Side-chain preferences of a minibinder against a BolA family protein

A histidine projects from a helix of the target, a transcriptional regulator of the BolA protein family, with two leucines on one side of it and an arginine and a tyrosine on the other. Together with neighbouring strands and histidine-bearing loops, this helix forms the site for a helical minibinder of 78 residues. All structures and changes in binding described here are computational predictions, not laboratory measurements.

Target sequence: MNASEIKRMIETGLPESEVAVHSEDGHHFEALVVYEGFRGKSLLERHRMVYEALGDSFKSTLHALAIRTQLPGEG

Starting binder sequence: MSKELVKRILEEILEVFREKHPDAYFNQYKLYEEFKENDEKFTEEEYEDLLEFFEEILKKMPGGEELLRRVREKVENQ

A model of the two together, with the target as the first chain:
Amino acid sequence: MNASEIKRMIETGLPESEVAVHSEDGHHFEALVVYEGFRGKSLLERHRMVYEALGDSFKSTLHALAIRTQLPGEG
Amino acid sequence: MSKELVKRILEEILEVFREKHPDAYFNQYKLYEEFKENDEKFTEEEYEDLLEFFEEILKKMPGGEELLRRVREKVENQ
Repeated sequence: MNASEIKRMIETGLPESEVAVHSEDGHHFEALVVYEGFRGKSLLERHRMVYEALGDSFKSTLHALAIRTQLPGEG
Repeated sequence: MSKELVKRILEEILEVFREKHPDAYFNQYKLYEEFKENDEKFTEEEYEDLLEFFEEILKKMPGGEELLRRVREKVENQ
């Protein structure tokens, strides 16, 4: 599992989202997910939405991923 | 349920995560840390939602439902 694969899975599950995935050490990843669909959603609801987008890959490879969520225009 | 009780359950679940997979569940530790660092900004209901999320994750582990039951009993008997 690499950054590009993580990015594609999130984008597929959250259509129209903007996703950036980075890792400084190649073992721990940080994903920034910018998505209008997060509007009106709590912090936890947003994390659940990302987890659902990652599906079964979540169970085998996501332990080293930290997720950040934003609305468009939040910098 | 009080924030203190929910926090105790959450911390026990995180200990199970650490024991089973010490290099896993990175996002769960960071989420709880964010709640704790901003404790006054999160309501009792928001802590209960976080607990439900962690419980769903724990239940997917081998033997997770039994582990969850034991965690809740341990905390409730304190």

In the starting model, binder helix 2 runs along target H63 to I67 and reaches target L43, H47 and Y51, while helix 3 lies against target L44, R48 and Y51. Each trial makes substitutions in the best binder so far, called the baseline, and is compared with it.

(1) E to A at position 34 and L to K at position 50 amount to a predicted setback. In the baseline, binder E34 on helix 2 only grazes target L43, while L50 on helix 3 rests against target L44. The variant cannot be placed reliably on the target. A charged lysine is plausibly a poor partner for a leucine, but its effect cannot be separated from that of the alanine. The starting design remains the baseline.

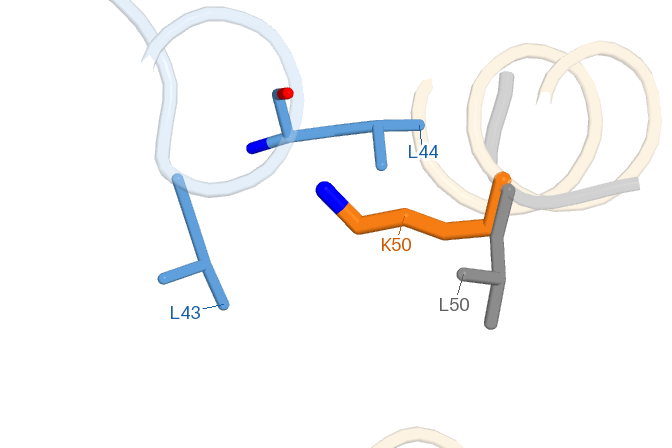
L to K at position 50, with the variant laid onto the earlier pose, showing the old side chain in gray, the new one in orange and target L43 and L44 in blue. In every panel, a dashed line is a polar contact in that particular model; the discussion ignores those that don't recur across predictions.

(2) After F to G at position 53, predicted binding is about the same. The ring on helix 3 lies against target L44, R48 and Y51, whereas glycine keeps no steady contact, and binder E56 loses its salt bridge to target R48. Helix 2 may compensate, since its F26 gains contact with target H28 and its K30 pairs with target E30. The substitution is not kept.

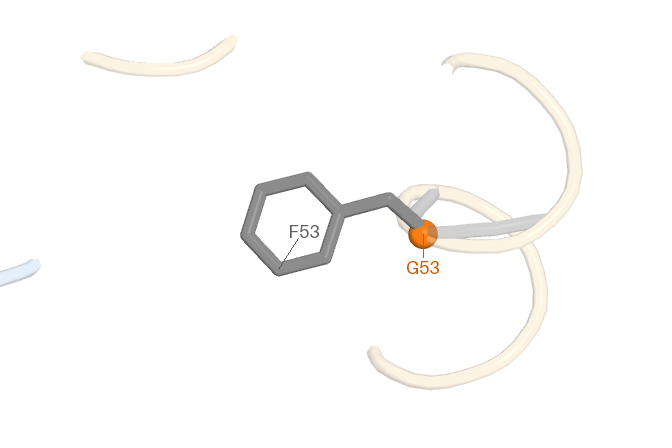
F to G at position 53, with the old binder laid onto the new pose and no target residue close enough to be drawn.

(3) Against the target, F to W at position 26 and E to Q at position 34 make for a far better predicted binder. Binder F26 has a backbone hydrogen bond to target H63 and touches A64 and A66; the tryptophan instead meets target H28 and A64. Where E34 merely brushes target L43, glutamine hydrogen-bonds to the backbone of target I67 and lies against R68, perhaps because its amide can donate a hydrogen bond as a carboxylate cannot. Binder N27 also gains bonds to the target backbone at H63 and L65. Neither substitution can be credited alone, and both enter the baseline.

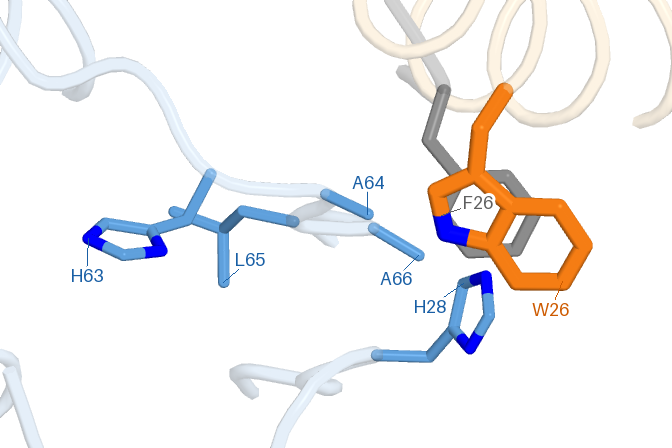
F to W at position 26, with target H28, H63, A64, L65 and A66.

(4) Relative to the baseline, H to L at position 21 and Q to D at position 34 are predicted to disfavor complex formation strongly. Binder H21, in a loop, has only marginal contact with target L62, whereas Q34 engages target I67 and R68. No dependable complex emerges. Aspartate may be too short for the backbone bond and has no donor to offer, although the leucine could also contribute. Both are discarded.

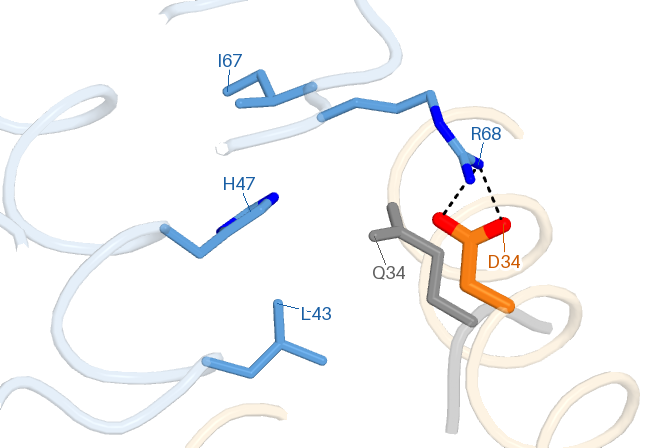
Q to D at position 34, with target L43, H47, I67 and R68.

(5) The computed result of L to A at position 50 with F to H at position 53 is a setback. Position 50 skims target L44 both before and after. Histidine at 53 keeps the contact with target L44 but loses R48, and binder N27 loses its hydrogen bond to target Y51. Since glycine at 53 is tolerated in the starting design, lost ring contact alone is an incomplete explanation. The baseline stands.

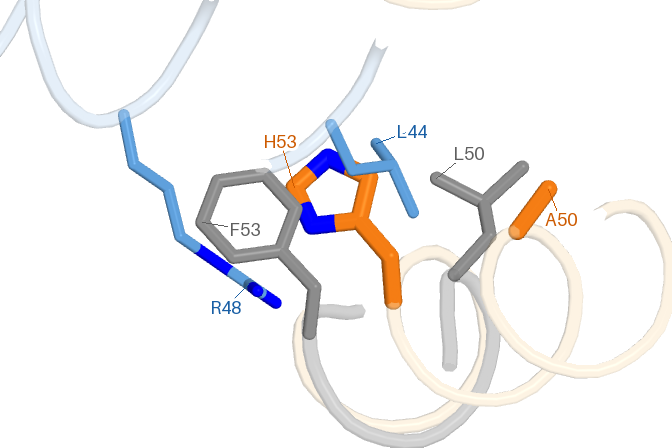
F to H at position 53 and L to A at position 50, with target L44 and R48.

(6) After D to I at position 23 and W to N at position 26, predicted binding is greatly reduced. Binder D23, on helix 2, lightly touches target H27 and L62 to A64, and W26 covers target H28 and A64. The variant has no reliable bound arrangement. A small polar amide probably cannot replace the ring's broad surface, though the loss of aspartate may matter too. Neither is retained.

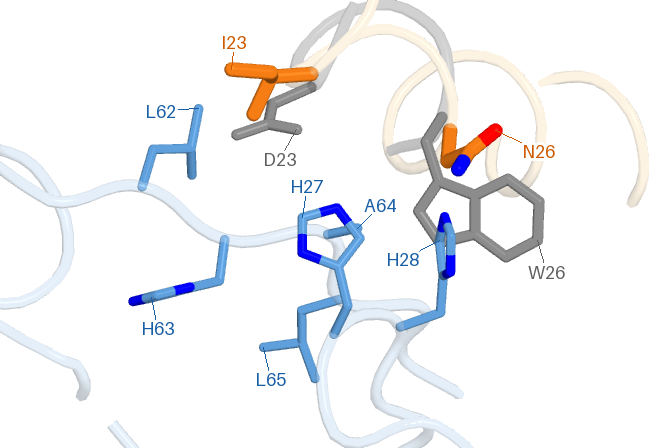
D to I at position 23 and W to N at position 26, laid onto the earlier pose, with target H27, H28 and L62 to L65.

(7) On its own, W to S at position 26 makes for a far worse predicted binder. With the ring that meets target H28 and A64 removed, the binder finds no convincing placement. This single substitution isolates position 26 and suggests that the interface depends on a large, mostly nonpolar side chain there. Tryptophan stays.

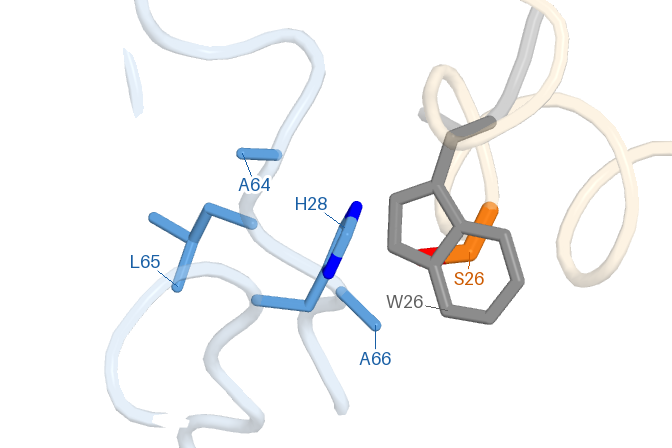
W to S at position 26, with target H28, A64, L65 and A66.

(8) Compared with the baseline, L to F at position 10 and E to D at position 46 strongly disfavor the modelled complex. Position 10, on helix 1, has no steady target contact in either form, and shortening E46 on helix 3 removes only a glancing contact with target S42. Target Y51 loses its bond to binder N27 and gains contact with binder F53. These small shifts do not explain so large a loss, and the pair is dropped.

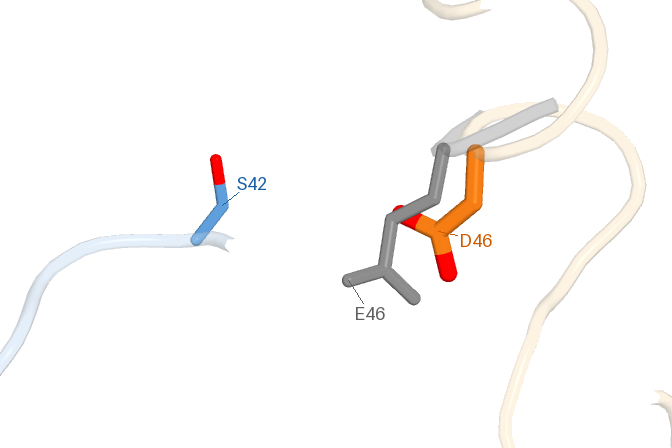
E to D at position 46, with target S42.

(9) Taken together, K to D at position 30 and Q to R at position 34 are a large predicted setback. In the baseline, binder K30 lies on target A66 and Q34 bonds to the backbone of target I67; the variant's placement is uncertain. Charge repulsion is a possible cause, as the aspartate would sit near target E30 and the arginine near target R68. The baseline is unchanged.

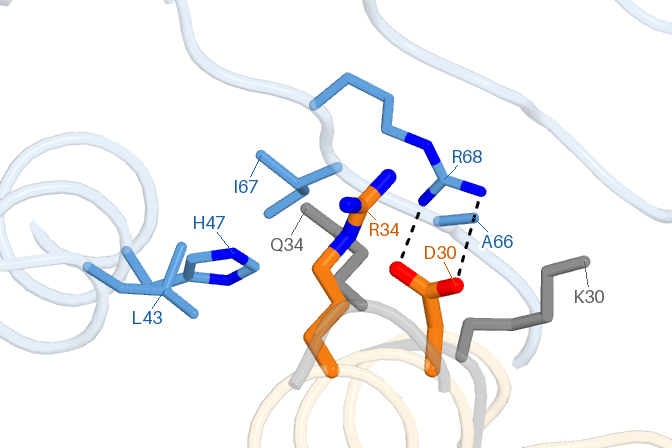
Q to R at position 34 and K to D at position 30, with target L43, H47, A66, I67 and R68.

(10) Following L to I at position 31, expected binding falls sharply. Binder L31, on helix 2, sits against target H47, and the isoleucine variant yields no trustworthy complex. The two residues match in size and are both hydrophobic, so shape is the likely issue: branching next to the backbone may spoil the fit or strain the helix. Leucine is retained.

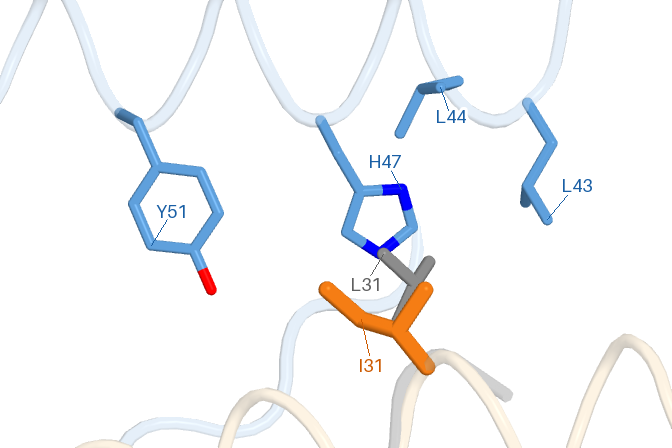
L to I at position 31, with target L43, L44, H47 and Y51.

(11) Against this target, W to V at position 26 gives a worse predicted binder. Valine still touches target A64 but not H28. Binder Q34 loses its bond to the backbone of target I67, while binder F53 gains contact with target Y51. The loss is milder than with serine, suggesting that a small hydrophobic group does part of the ring's work. Valine is not adopted.

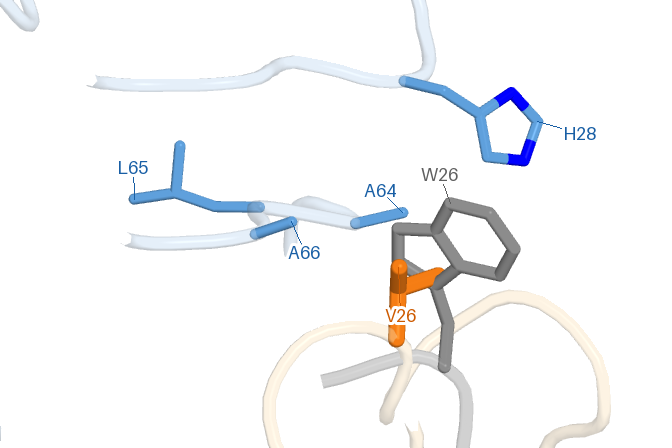
W to V at position 26, with target H28, A64, L65 and A66.

(12) Relative to the baseline, F to Y at position 53 is predicted to favor complex formation. Both rings rest on target L44 and R48, and binder N27 loses its bonds to the target backbone at H63 and L65, so the contacts do not account for the gain. A hydroxyl may simply suit this partly polar face of the target helix. Tyrosine is carried forward.

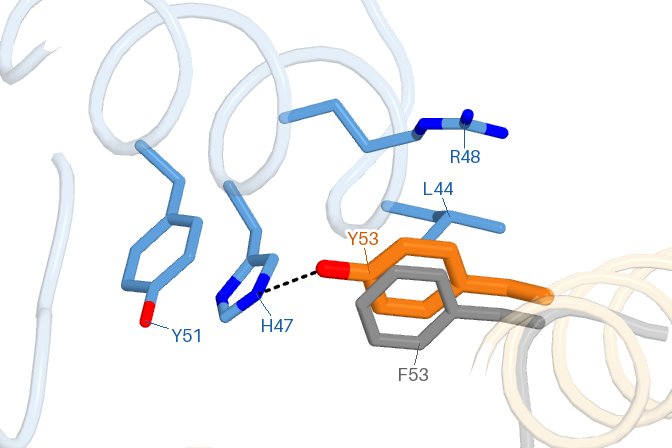
F to Y at position 53, with target L44, H47, R48 and Y51.

(13) For W to F at position 26, the prediction is an improvement. In this baseline the tryptophan touches target H28, A64 and L65; phenylalanine keeps these and adds A66. Binder D23 settles against target H63 and A64, and N27 regains its bond to the backbone of target L65, although binder L31 loses target L43. The smaller ring may let helix 2 seat more closely, and it joins the baseline. Because this restores the starting residue, glutamine at 34 is the likelier source of the gain in trial 3.

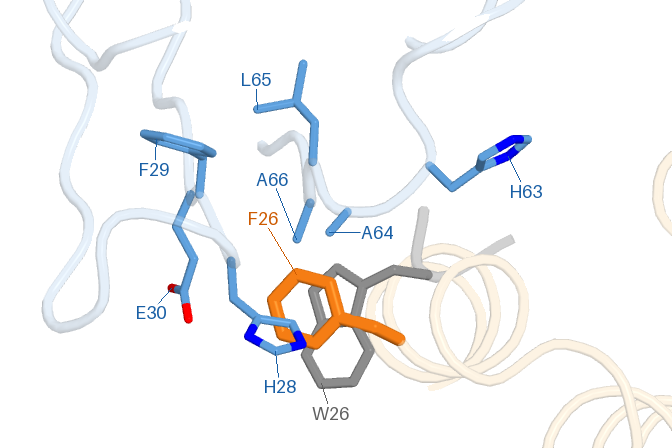
W to F at position 26, with target H28 to E30 and H63 to A66.

(14) After N to H at position 27 and D to W at position 49, modelled binding is much weaker. Binder N27, on helix 2, bonds to the target backbone at H63 and L65, while D49 on helix 3 scarcely reaches target L44. The variant cannot be positioned with confidence. A histidine ring may be too bulky so near the target backbone, but the added tryptophan could also be responsible. Both are set aside.

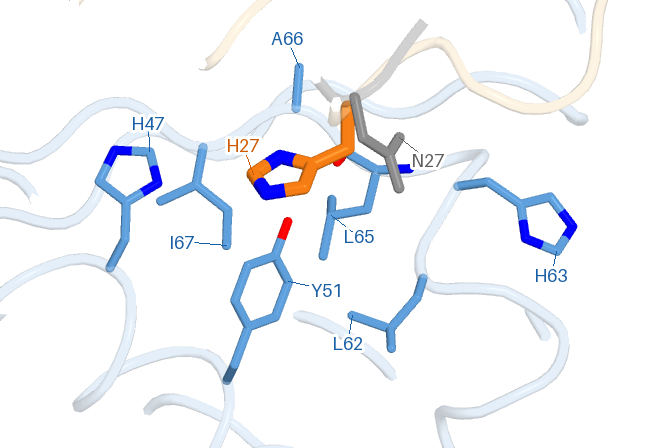
N to H at position 27, with target H47, Y51, L62, H63 and L65 to I67.

(15) Together, N to S at position 27 and F to Y at position 35 make for a better predicted binder. Serine preserves the hydrogen bonds to the target backbone at H63 and L65 while giving up asparagine's packing against A64 and L65. Tyrosine, also on helix 2, rests on target L43 as phenylalanine does, and binder Q34 now touches that leucine too. Making the same bonds with less bulk may help, though neither substitution is isolated. Both pass into the baseline.

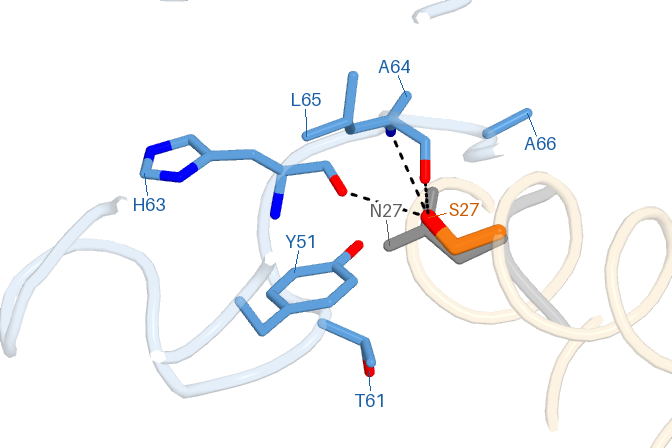
N to S at position 27, with target Y51, T61 and H63 to A66.

(16) Set against the baseline, Q to R at position 34 and F to D at position 42 are expected to disfavor the complex strongly. Arginine exchanges the backbone bond at target I67 for one at T69 and brings its positive charge close to target R68. Aspartate removes the contact between binder loop residue F42 and target L43. Repulsion, lost hydrophobic contact or both apparently outweigh a new bond from binder Y35 to the backbone of target L44. Neither substitution is kept.

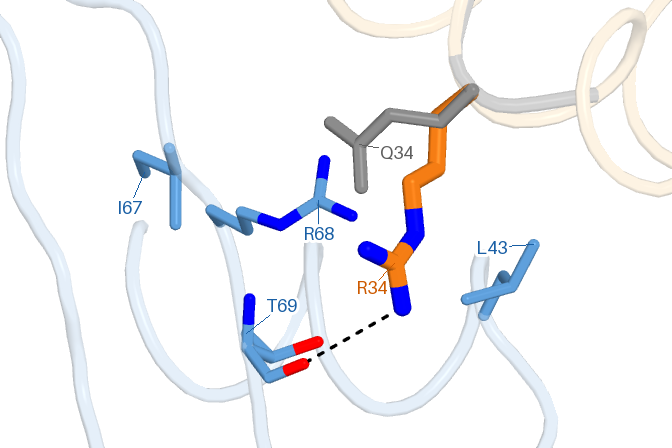
Q to R at position 34, with target L43, I67, R68 and T69.

(17) The computed outcome of F to S at position 26 with L to Y at position 31 is a major setback. Binder F26 spans target H28 and A64 to A66, and L31 meets target H47; the variant has no credible docked form. The result agrees with trials 7 and 10, in which each position is sensitive alone, so either substitution might suffice. The baseline holds.

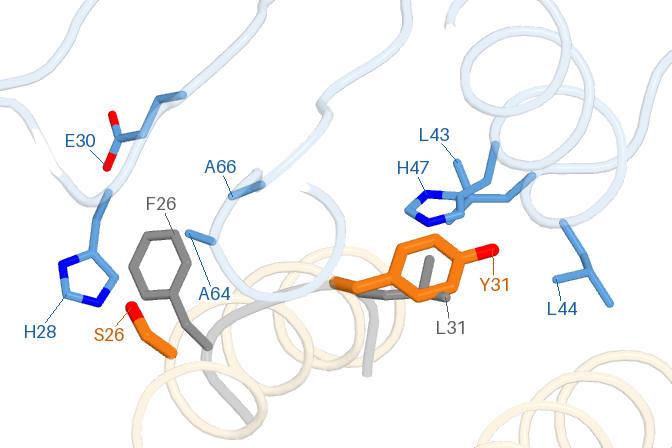
L to Y at position 31 and F to S at position 26, with target H28, E30, L43, L44, H47, A64 and A66.

(18) After S to L at position 27 and L to Y at position 50, predicted binding is far weaker. Leucine touches target Y51, L62 and H63, but its side chain cannot make serine's hydrogen bonds. Binder D23 loses its hold on target H27 and A64, and binder F26 loses target L65, although binder K30 gains a salt bridge to target E30. Position 50 still only grazes target L44, so disturbance around position 27 is the likelier, unproven cause. Neither is carried forward.

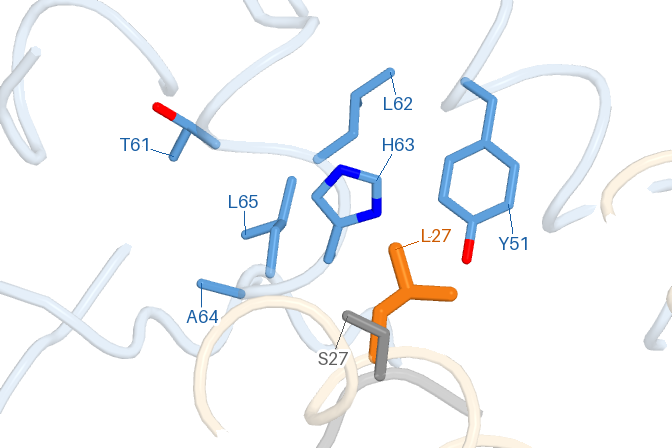
S to L at position 27, with target Y51 and T61 to L65.

The best design overall is that of trial 15, which has a confidently modelled interface and is predicted to bind far better than the start. Its net substitutions are N to S at position 27, E to Q at position 34, F to Y at position 35 and F to Y at position 53.

Final binder sequence: MSKELVKRILEEILEVFREKHPDAYFSQYKLYEQYKENDEKFTEEEYEDLLEYFEEILKKMPGGEELLRRVREKVENQ

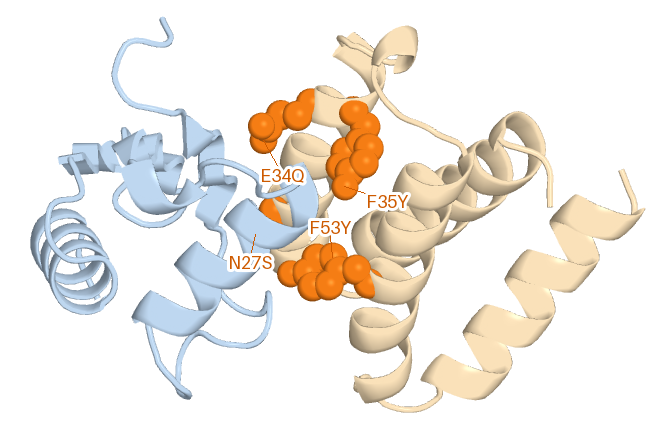
The whole final complex, with the target in pale blue, the binder in pale orange and the side chains that differ from the start as orange spheres.

The predictions favor an interface carried mainly by binder helix 2. Position 26 calls for an aromatic ring over target H28 and A64 to A66, with phenylalanine ahead of tryptophan, and tryptophan ahead of valine and far ahead of serine. Position 27 suits a small polar residue, such as serine or asparagine, that bonds to the target backbone at H63 and L65. Position 31 prefers leucine against target H47, and position 34 a neutral glutamine that reaches the backbone of target I67.

Around this core, the favored design places D23 by target H27, K30 on target A66, and the rings of Y35 and F42 on target L43. On helix 3, tyrosine is preferred at 53, where in the final model it lies on target L44 and R48 and hydrogen-bonds to H47, while binder E56 pairs with target R48. The predictions argue most directly against small residues at 26 and isoleucine at 31. On the weaker evidence of paired substitutions, they also discourage bulky residues at 27, charged residues at 34, and aspartate at 30 or 42.